# Shaping a nanobody against VirG

Our target is VirG, a two-component response regulator from Tritonibacter multivorans, or possibly one domain of it. The site spans helices and loops, where leucines, a methionine and a phenylalanine lie among polar and charged residues.

Here is the target: MAHVLVLEDDPGLRLVFAEALRRQGDRVDAVGSCAEAIAYLRCVCPSLVVLDLKIGSELSLSVADYAALRYPQLPVLCVTGCGMFAHGELFALSPNISCVLRKPVSIQDFRSTVQHMCTTLRCAAS

And here is our starting nanobody: QVQLQESGGGLVQPGGSLRLSCAASGSTSSIYYMGWYRQVPGKERELVATINSNGRTNFADSARGRFTISRGNAKNTVYLQMNNLKPEDTAVYYCWSFSLINPDEPTWGQGTQVTVSS

Here is the predicted structure of the unmutated complex.
């Protein structure tokens, strides 16, 4: 039932995340670059954005900031494997980041987190 | 390489105002965030305010409503306007900058002391 945008530059992991959510009944659109994610968000408000923090050589915080500007109530789940921002700094830098999962994350934990955020957190999408 | 120079700290009475300035120099074109952290001795630095390259601002709860952050015309200078200062605002204030492309550790200024006392 939820509509989730997934940003992940690794094609294998992108597919794993997308299929995990589709198996629980979500509509998933998945993209591999910050530019694609911003282009998507210009036209579509999903219920949730899943961001891998590091996309190629850049951090995806620009996508989180764009989502906050365009859709102030759109929640963002950040997934990170890097050691940056280990002490909750992401929540202060981008207010729409509502949860952070550190890799490695089990697929069950990933699905449960998305489901929880989509049922308890509000999105400005119509 | 980015270098940050703060100014504007000082002693002020409770309820008073100060304006901090931070000028960035060097390789500034990739800076995405600029802003301010503060540190009370014996505690970790804490975020006060940030401004991103699009002008969007964020504030810690303790600063929201009392402080504003803005950029100068050249975009390499940021200002923190601090109003209605309280004794708990006493700290060393550090300018801070960060790039999202080829990210490295943040750049910090040397710090400027703000003291609010009666």
């Amino acid at each position: 039932m939820a509509h989730v945008l997934v940003l992940e530059d690794d094609p294998g992991l992108r597919l794993v995340f997308a299929e995990a959510l589709r198996r629980q009944g979500d509509r998933v659109d998945a993209v591999g670059s910050c530019a694609e994610a911003i282009a998507y968000l210009r036209c579509v408000c999903p219920s949730l954005v899943v961001l891998d923090l590091k996309i190629g050589s850049e951090l995806s915080l620009s996508v989180a900031d764009y989502a906050a500007l365009r859709y102030p109530q759109l929640p963002v789940l950040c997934v990170t494997g890097c050691g940056m921002f280990a002490h909750g700094e992401l929540f202060a830098l981008s207010p729409n980041i509502s949860c952070v999962l550190r890799k490695p994350v089990s697929i069950q934990d990933f699905r449960s987190t998305v489901q929880h955020m989509c049922t308890t957190l509000r999105c400005a999408a119509s | 390489q980015v270098q940050l120079q703060e100014s504007g700290g000082g002693l002020v009475q409770p309820g008073g105002s100060l304006r901090l300035s931070c000028a960035a120099s060097g390789s500034t074109s990739s800076i995405y965030y600029m802003g301010w952290y503060r540190q009370v001795p014996g505690k970790e630095r804490e975020l006060v305010a940030t401004i991103n390259s699009n002008g969007r601002t964020n504030f810690a709860d303790s600063a929201r409503g009392r402080f504003t952050i803005s950029r100068g015309n050249a975009k390499n200078t940021v200002y923190l306007q601090m109003n209605n200062l309280k004794p708990e605002d006493t700290a060393v204030y550090y300018c801070w900058s960060f790039s999202l492309i080829n990210p490295d550790e943040p750049t910090w200024g040397q710090g400027t002391q703000v003291t609010v006392s009666s």

Nothing here is measured: every structure and every outcome is a prediction. Residues are numbered sequentially along each chain, without an antibody numbering scheme. Each round makes substitutions in the working design, our best so far, and is judged against it.

## CDR2 and CDR3

We begin in CDR2 with N58Y. The binder's Asn58 hydrogen-bonds to the backbone of target Leu93 and rests against target Pro95. The variant ranks worse. Tyrosine trades both contacts for one with target Ala92, perhaps because its ring is too bulky to sit where asparagine does.

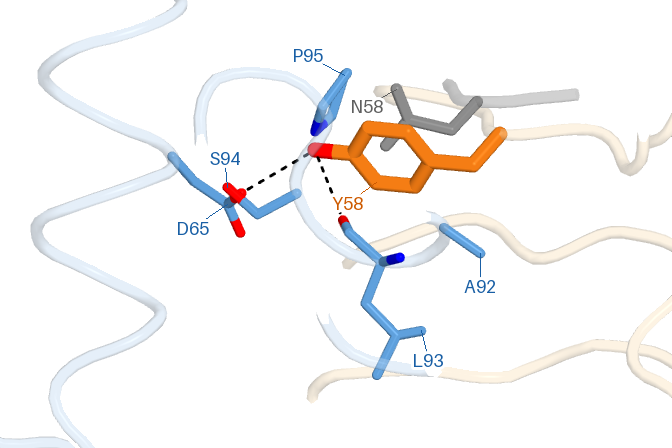
N58Y, with the old side chain gray, the new one orange, and target Asp65, Ala92, Leu93, Ser94 and Pro95 blue. The close-ups each come from a single predicted structure, whose polar contacts are dashed; the text follows the consensus of the predictions, so the two can differ.

Round two takes us to CDR3 with L100F/N102K. Leu100 makes a backbone hydrogen bond with target Leu59 and nestles against target Leu59, Leu61 and Ser62, while Asn102 pairs backbones with target Ser57. The predicted effect is strongly negative. No reliable pose emerges, so crowding by the phenylalanine is only a guess, and the lysine may also contribute.

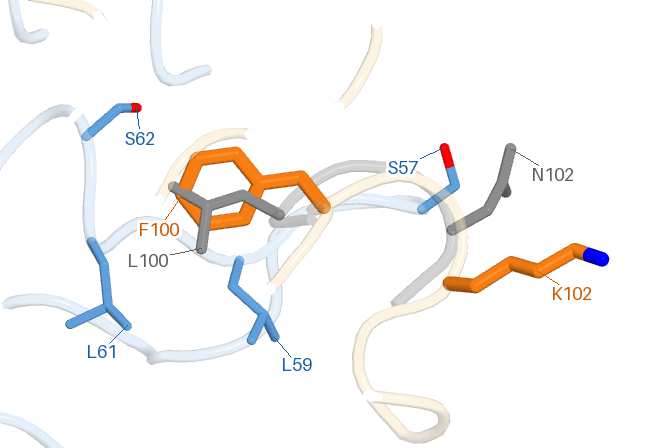
L100F/N102K laid onto the earlier pose, beside target Ser57, Leu59, Leu61 and Ser62.

Back in CDR2, we try N52T/N54T. Asn52 hydrogen-bonds to target Asp65, and Asn54 has no lasting partner. This pair underperforms in silico, and its placement is uncertain. The shorter threonine at 52 might not reach the carboxylate, though we cannot separate the two substitutions.

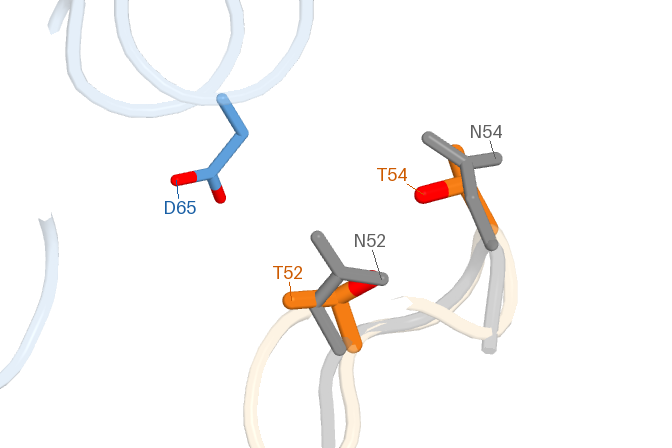
N52T/N54T with target Asp65.

Round four is T50D/P103R. Thr50, in CDR2, grazes target Leu93, and Pro103, in CDR3, lies against target Leu59 and Met84. The variant ranks far worse, with no dependable pose. Both substitutions bring charge toward hydrophobic surface, where shedding water is probably costly.

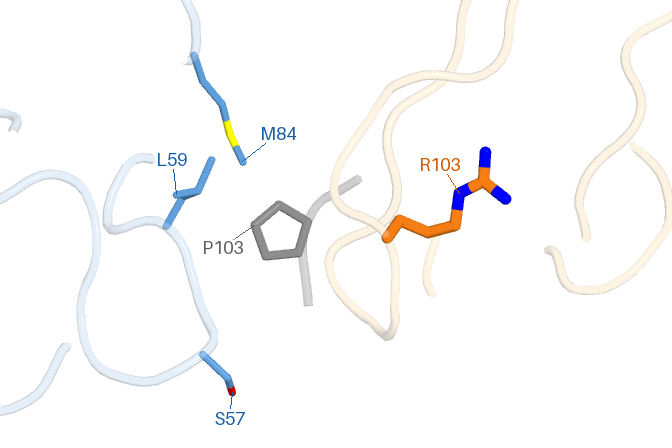
P103R laid onto the earlier pose, near target Ser57, Leu59 and Met84.

Next comes N52F/N102H, replacing the binder asparagines that bond to target Asp65 and the backbone of target Ser57. It underperforms badly in silico, and the complex is poorly defined. Phenylalanine cannot donate a side-chain hydrogen bond to Asp65, a plausible cause, although the histidine's share is unknown.

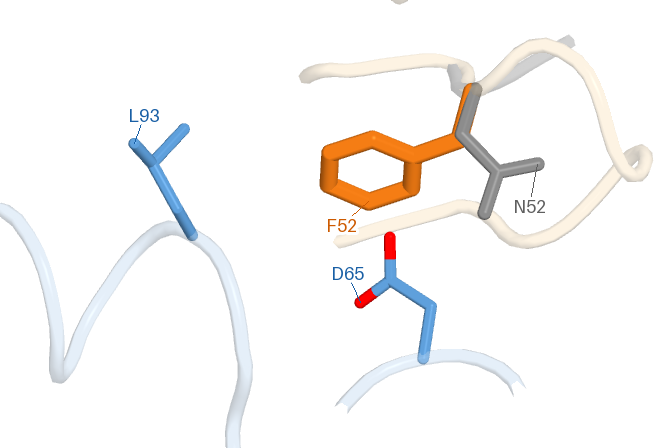
N52F laid onto the earlier pose, with target Asp65 and Leu93.

In round six we try N58Q/I101G. Asn58 meets target Leu93 and Pro95, while Ile101, in CDR3, only brushes target Ser57 and Glu58. The predicted effect is sharply negative. Without a trustworthy pose we can only speculate: glutamine may be too long, or glycine may loosen CDR3.

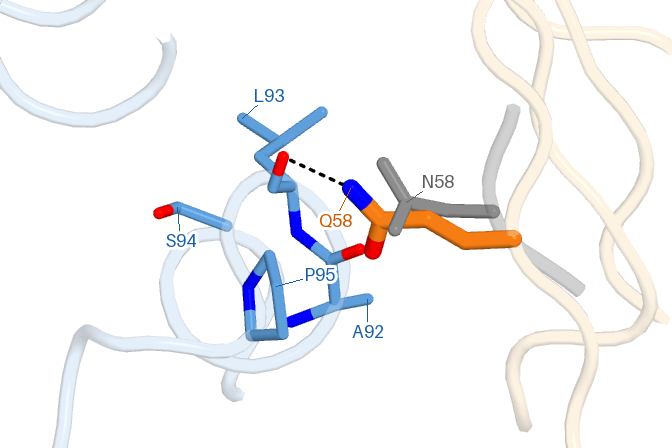
N58Q beside target Ala92, Leu93, Ser94 and Pro95.

Now consider I101K/E105N, both in CDR3. Ile101 makes that glancing contact with target Ser57 and Glu58, and Glu105 has no steady partner. The variant ranks better and becomes the working design. Lys101 settles against target Glu58, while Asn105 stays unengaged. In the framework, Glu44 gains contact with target His87 and Leu47 with target Leu93, though Asn102 loses its bond to target Ser57. Adding a positive charge and removing a negative one probably suits this acidic site, but neither substitution is tested alone.

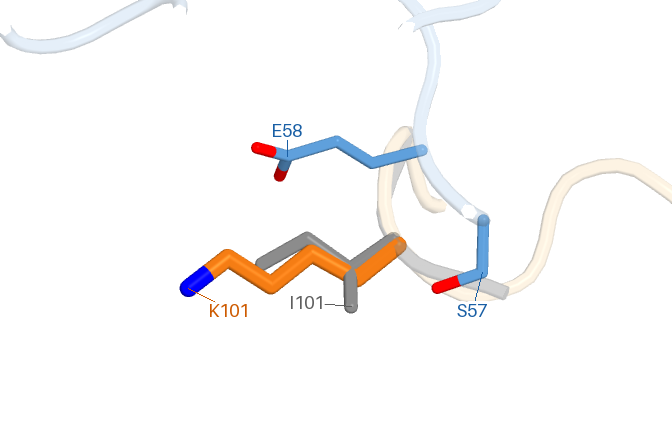
I101K with target Ser57 and Glu58.

## Around target Leu93

Round eight turns to CDR1 with Y33P. Tyr33 hydrogen-bonds to target Asp65 and leans on target Leu93. The result ranks far worse and cannot be placed with confidence. Proline offers neither an aromatic ring nor a hydroxyl, and it may also distort the loop.

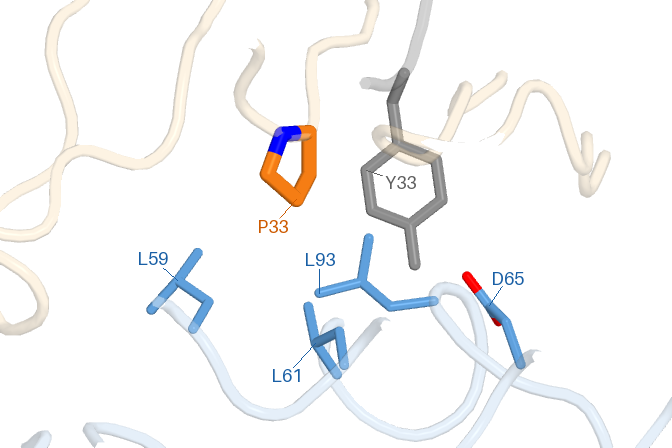
Y33P among target Leu59, Leu61, Asp65 and Leu93.

Round nine, N58G, changes the CDR2 asparagine that bonds to the backbone of target Leu93 and touches target Pro95. The predicted effect is positive, and we carry it forward with I101K/E105N. Gly58 just skims target Ala92. Binder Tyr33 moves its hydrogen bond from target Asp65 to the Leu93 backbone, and the framework contacts gained in round seven drop out of this model. With tyrosine and glutamine both appearing in poorer variants, we might infer that room at 58 matters more than asparagine's hydrogen bond.

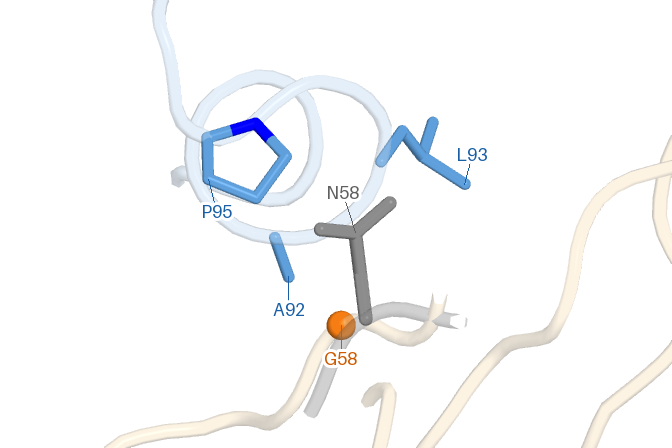
N58G near target Ala92, Leu93 and Pro95.

## CDR3 and its neighbouring loops

Round ten is W96M/L100K, in CDR3. Trp96 now sits against target Phe85 and Leu93, while Leu100 pairs backbones with target Leu59 and contacts target Leu61 and Ser62. In silico, the variant underperforms by a wide margin and finds no convincing pose. Losing a broad ring, or placing charge beside leucines, could each disrupt hydrophobic packing.

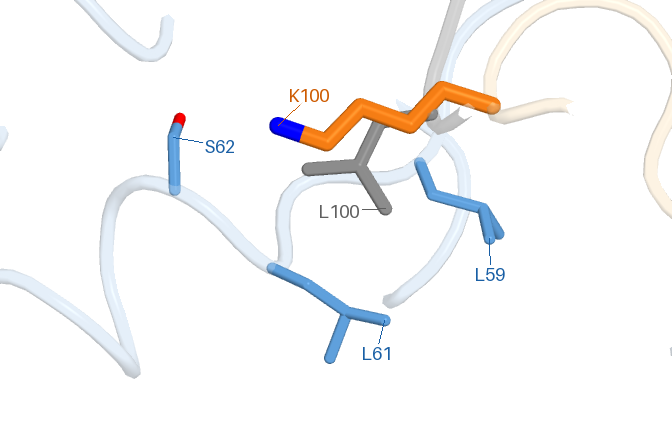
L100K with target Leu59, Leu61 and Ser62.

What about L100I/K101R? Leu100 has those same partners, and Lys101 forms a salt bridge with target Glu58 in the working design. The variant ranks far worse. Arginine keeps the salt bridge, and isoleucine keeps the backbone bond, touching target Leu59 and Ser62 but no longer Leu61. Binder Arg56 also gains contact with target Pro95. Isoleucine's branching near the backbone may fit less well, but these contacts hardly explain so large a drop.

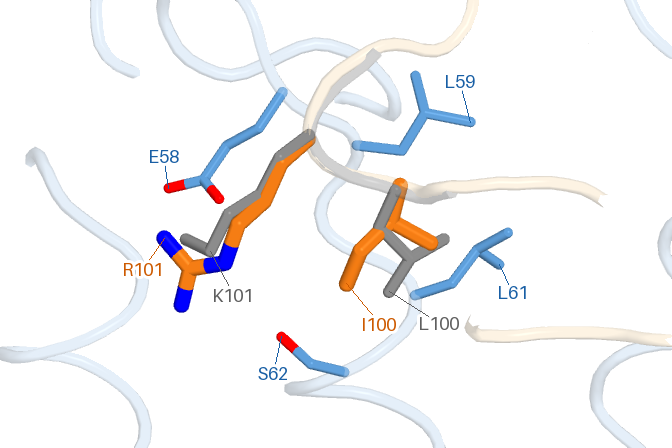
L100I/K101R beside target Glu58, Leu59, Leu61 and Ser62.

We move on to Y33K/K101R. Tyr33, in CDR1, lies against target Leu61 and Leu93 and bonds to the latter's backbone, while Lys101 pairs with target Glu58. We see a large negative predicted effect and no reliable geometry. Lysine is probably a poor stand-in for a ring between leucines, though arginine, shared with the previous round, is also a suspect.

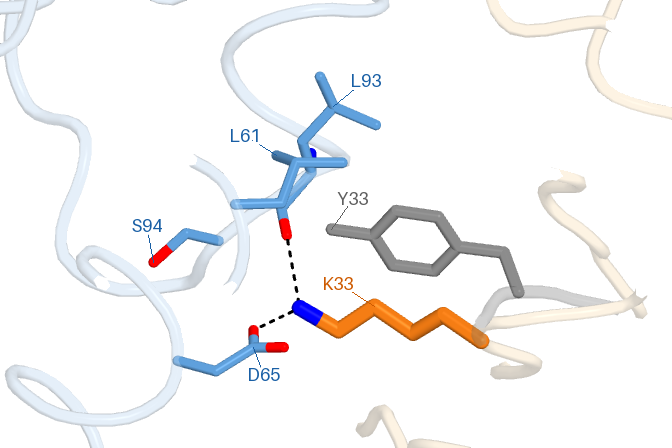
Y33K with target Leu61, Asp65, Leu93 and Ser94.

Round thirteen brings F98H/L100G, both in CDR3. Phe98 contacts target Leu59 and Phe85, and Leu100 meets target Leu59, Leu61 and Ser62. This ranks much worse, leaving the pose unresolved. Histidine is more polar and glycine has no side chain, so the pair likely gives up hydrophobic burial.

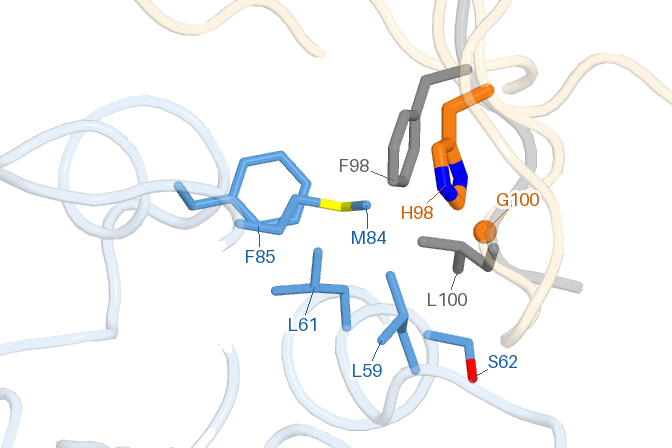
F98H/L100G among target Leu59, Leu61, Ser62, Met84 and Phe85.

Next is N52M/D104N. Asn52, in CDR2, still bonds to target Asp65, and Asp104, in CDR3, lightly touches target Lys54 and Met84. The variant underperforms heavily in silico, with no clear placement. Methionine's side chain cannot supply that hydrogen bond. Every variant replacing Asn52 has fallen back, suggesting the bond matters, although each carries a second substitution.

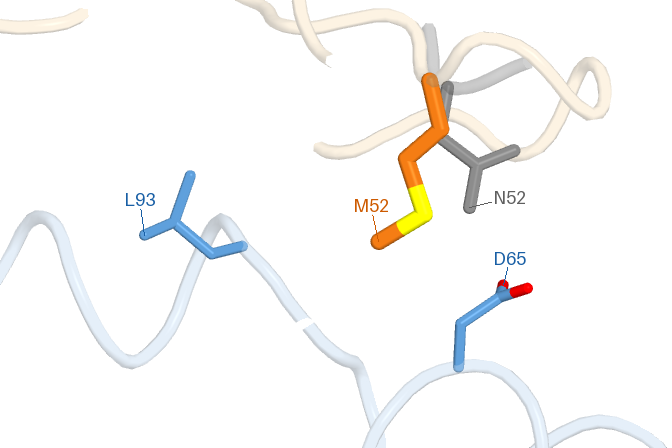
N52M beside target Asp65 and Leu93.

Round fifteen tests D104T alone, at that faint contact with target Lys54 and Met84. It ranks worse, so the working design stays. Thr104 has no steady partner, although binder Tyr33 and Asn102 regain their bonds to target Asp65 and Ser57, respectively. The contacts do not explain the decline; a lost attraction to the target's Lys54 is one possibility.

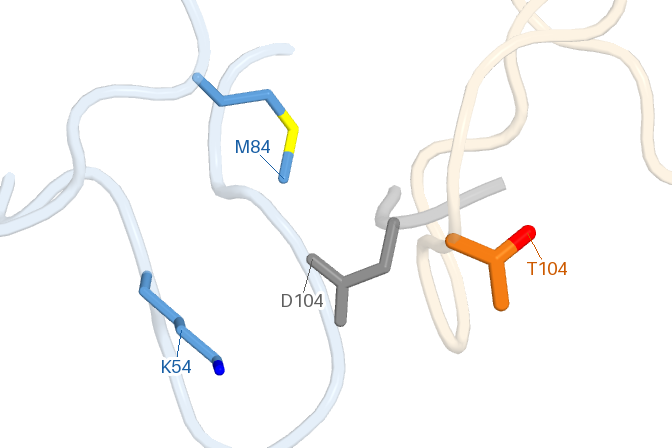
D104T with target Lys54 and Met84.

## The whole interface

Our best design is N58G/I101K/E105N. It ranks far better than the start, and its predicted interface is moderately confident.

Here is its sequence: QVQLQESGGGLVQPGGSLRLSCAASGSTSSIYYMGWYRQVPGKERELVATINSNGRTGFADSARGRFTISRGNAKNTVYLQMNNLKPEDTAVYYCWSFSLKNPDNPTWGQGTQVTVSS

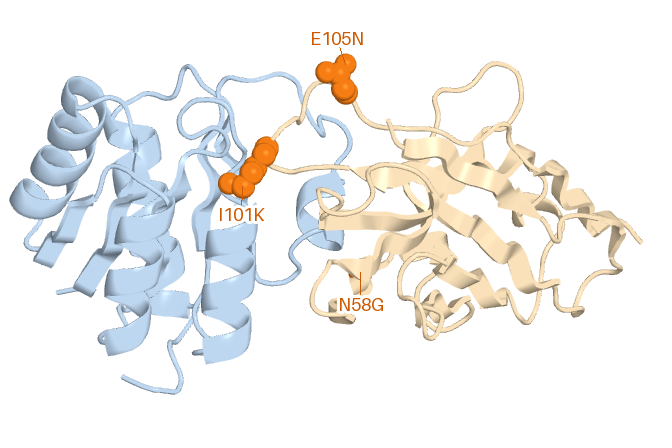
The final complex, target pale blue and binder pale orange, with side chains that differ from the start as orange spheres.

So what does this target want? The predictions favor a hydrophobic centre, with binder Tyr33, Trp96, Phe98, Leu100 and Pro103 covering target Leu59, Leu61, Met84, Phe85 and Leu93, and Leu100 also pairing backbones with target Leu59. Around it they favor polar partners: binder Tyr32 and Asn52 donating hydrogen bonds to target Asp65, Glu44 bonding to target His87, and Lys101 forming a salt bridge with target Glu58.

On the binder, they also favor glycine at 58 and aspartate over threonine at 104. Allowing for the ambiguity of paired substitutions, they argue against bulk at 58, proline at 33, replacing Asn52 or Leu100, and bringing charge onto the hydrophobic centre.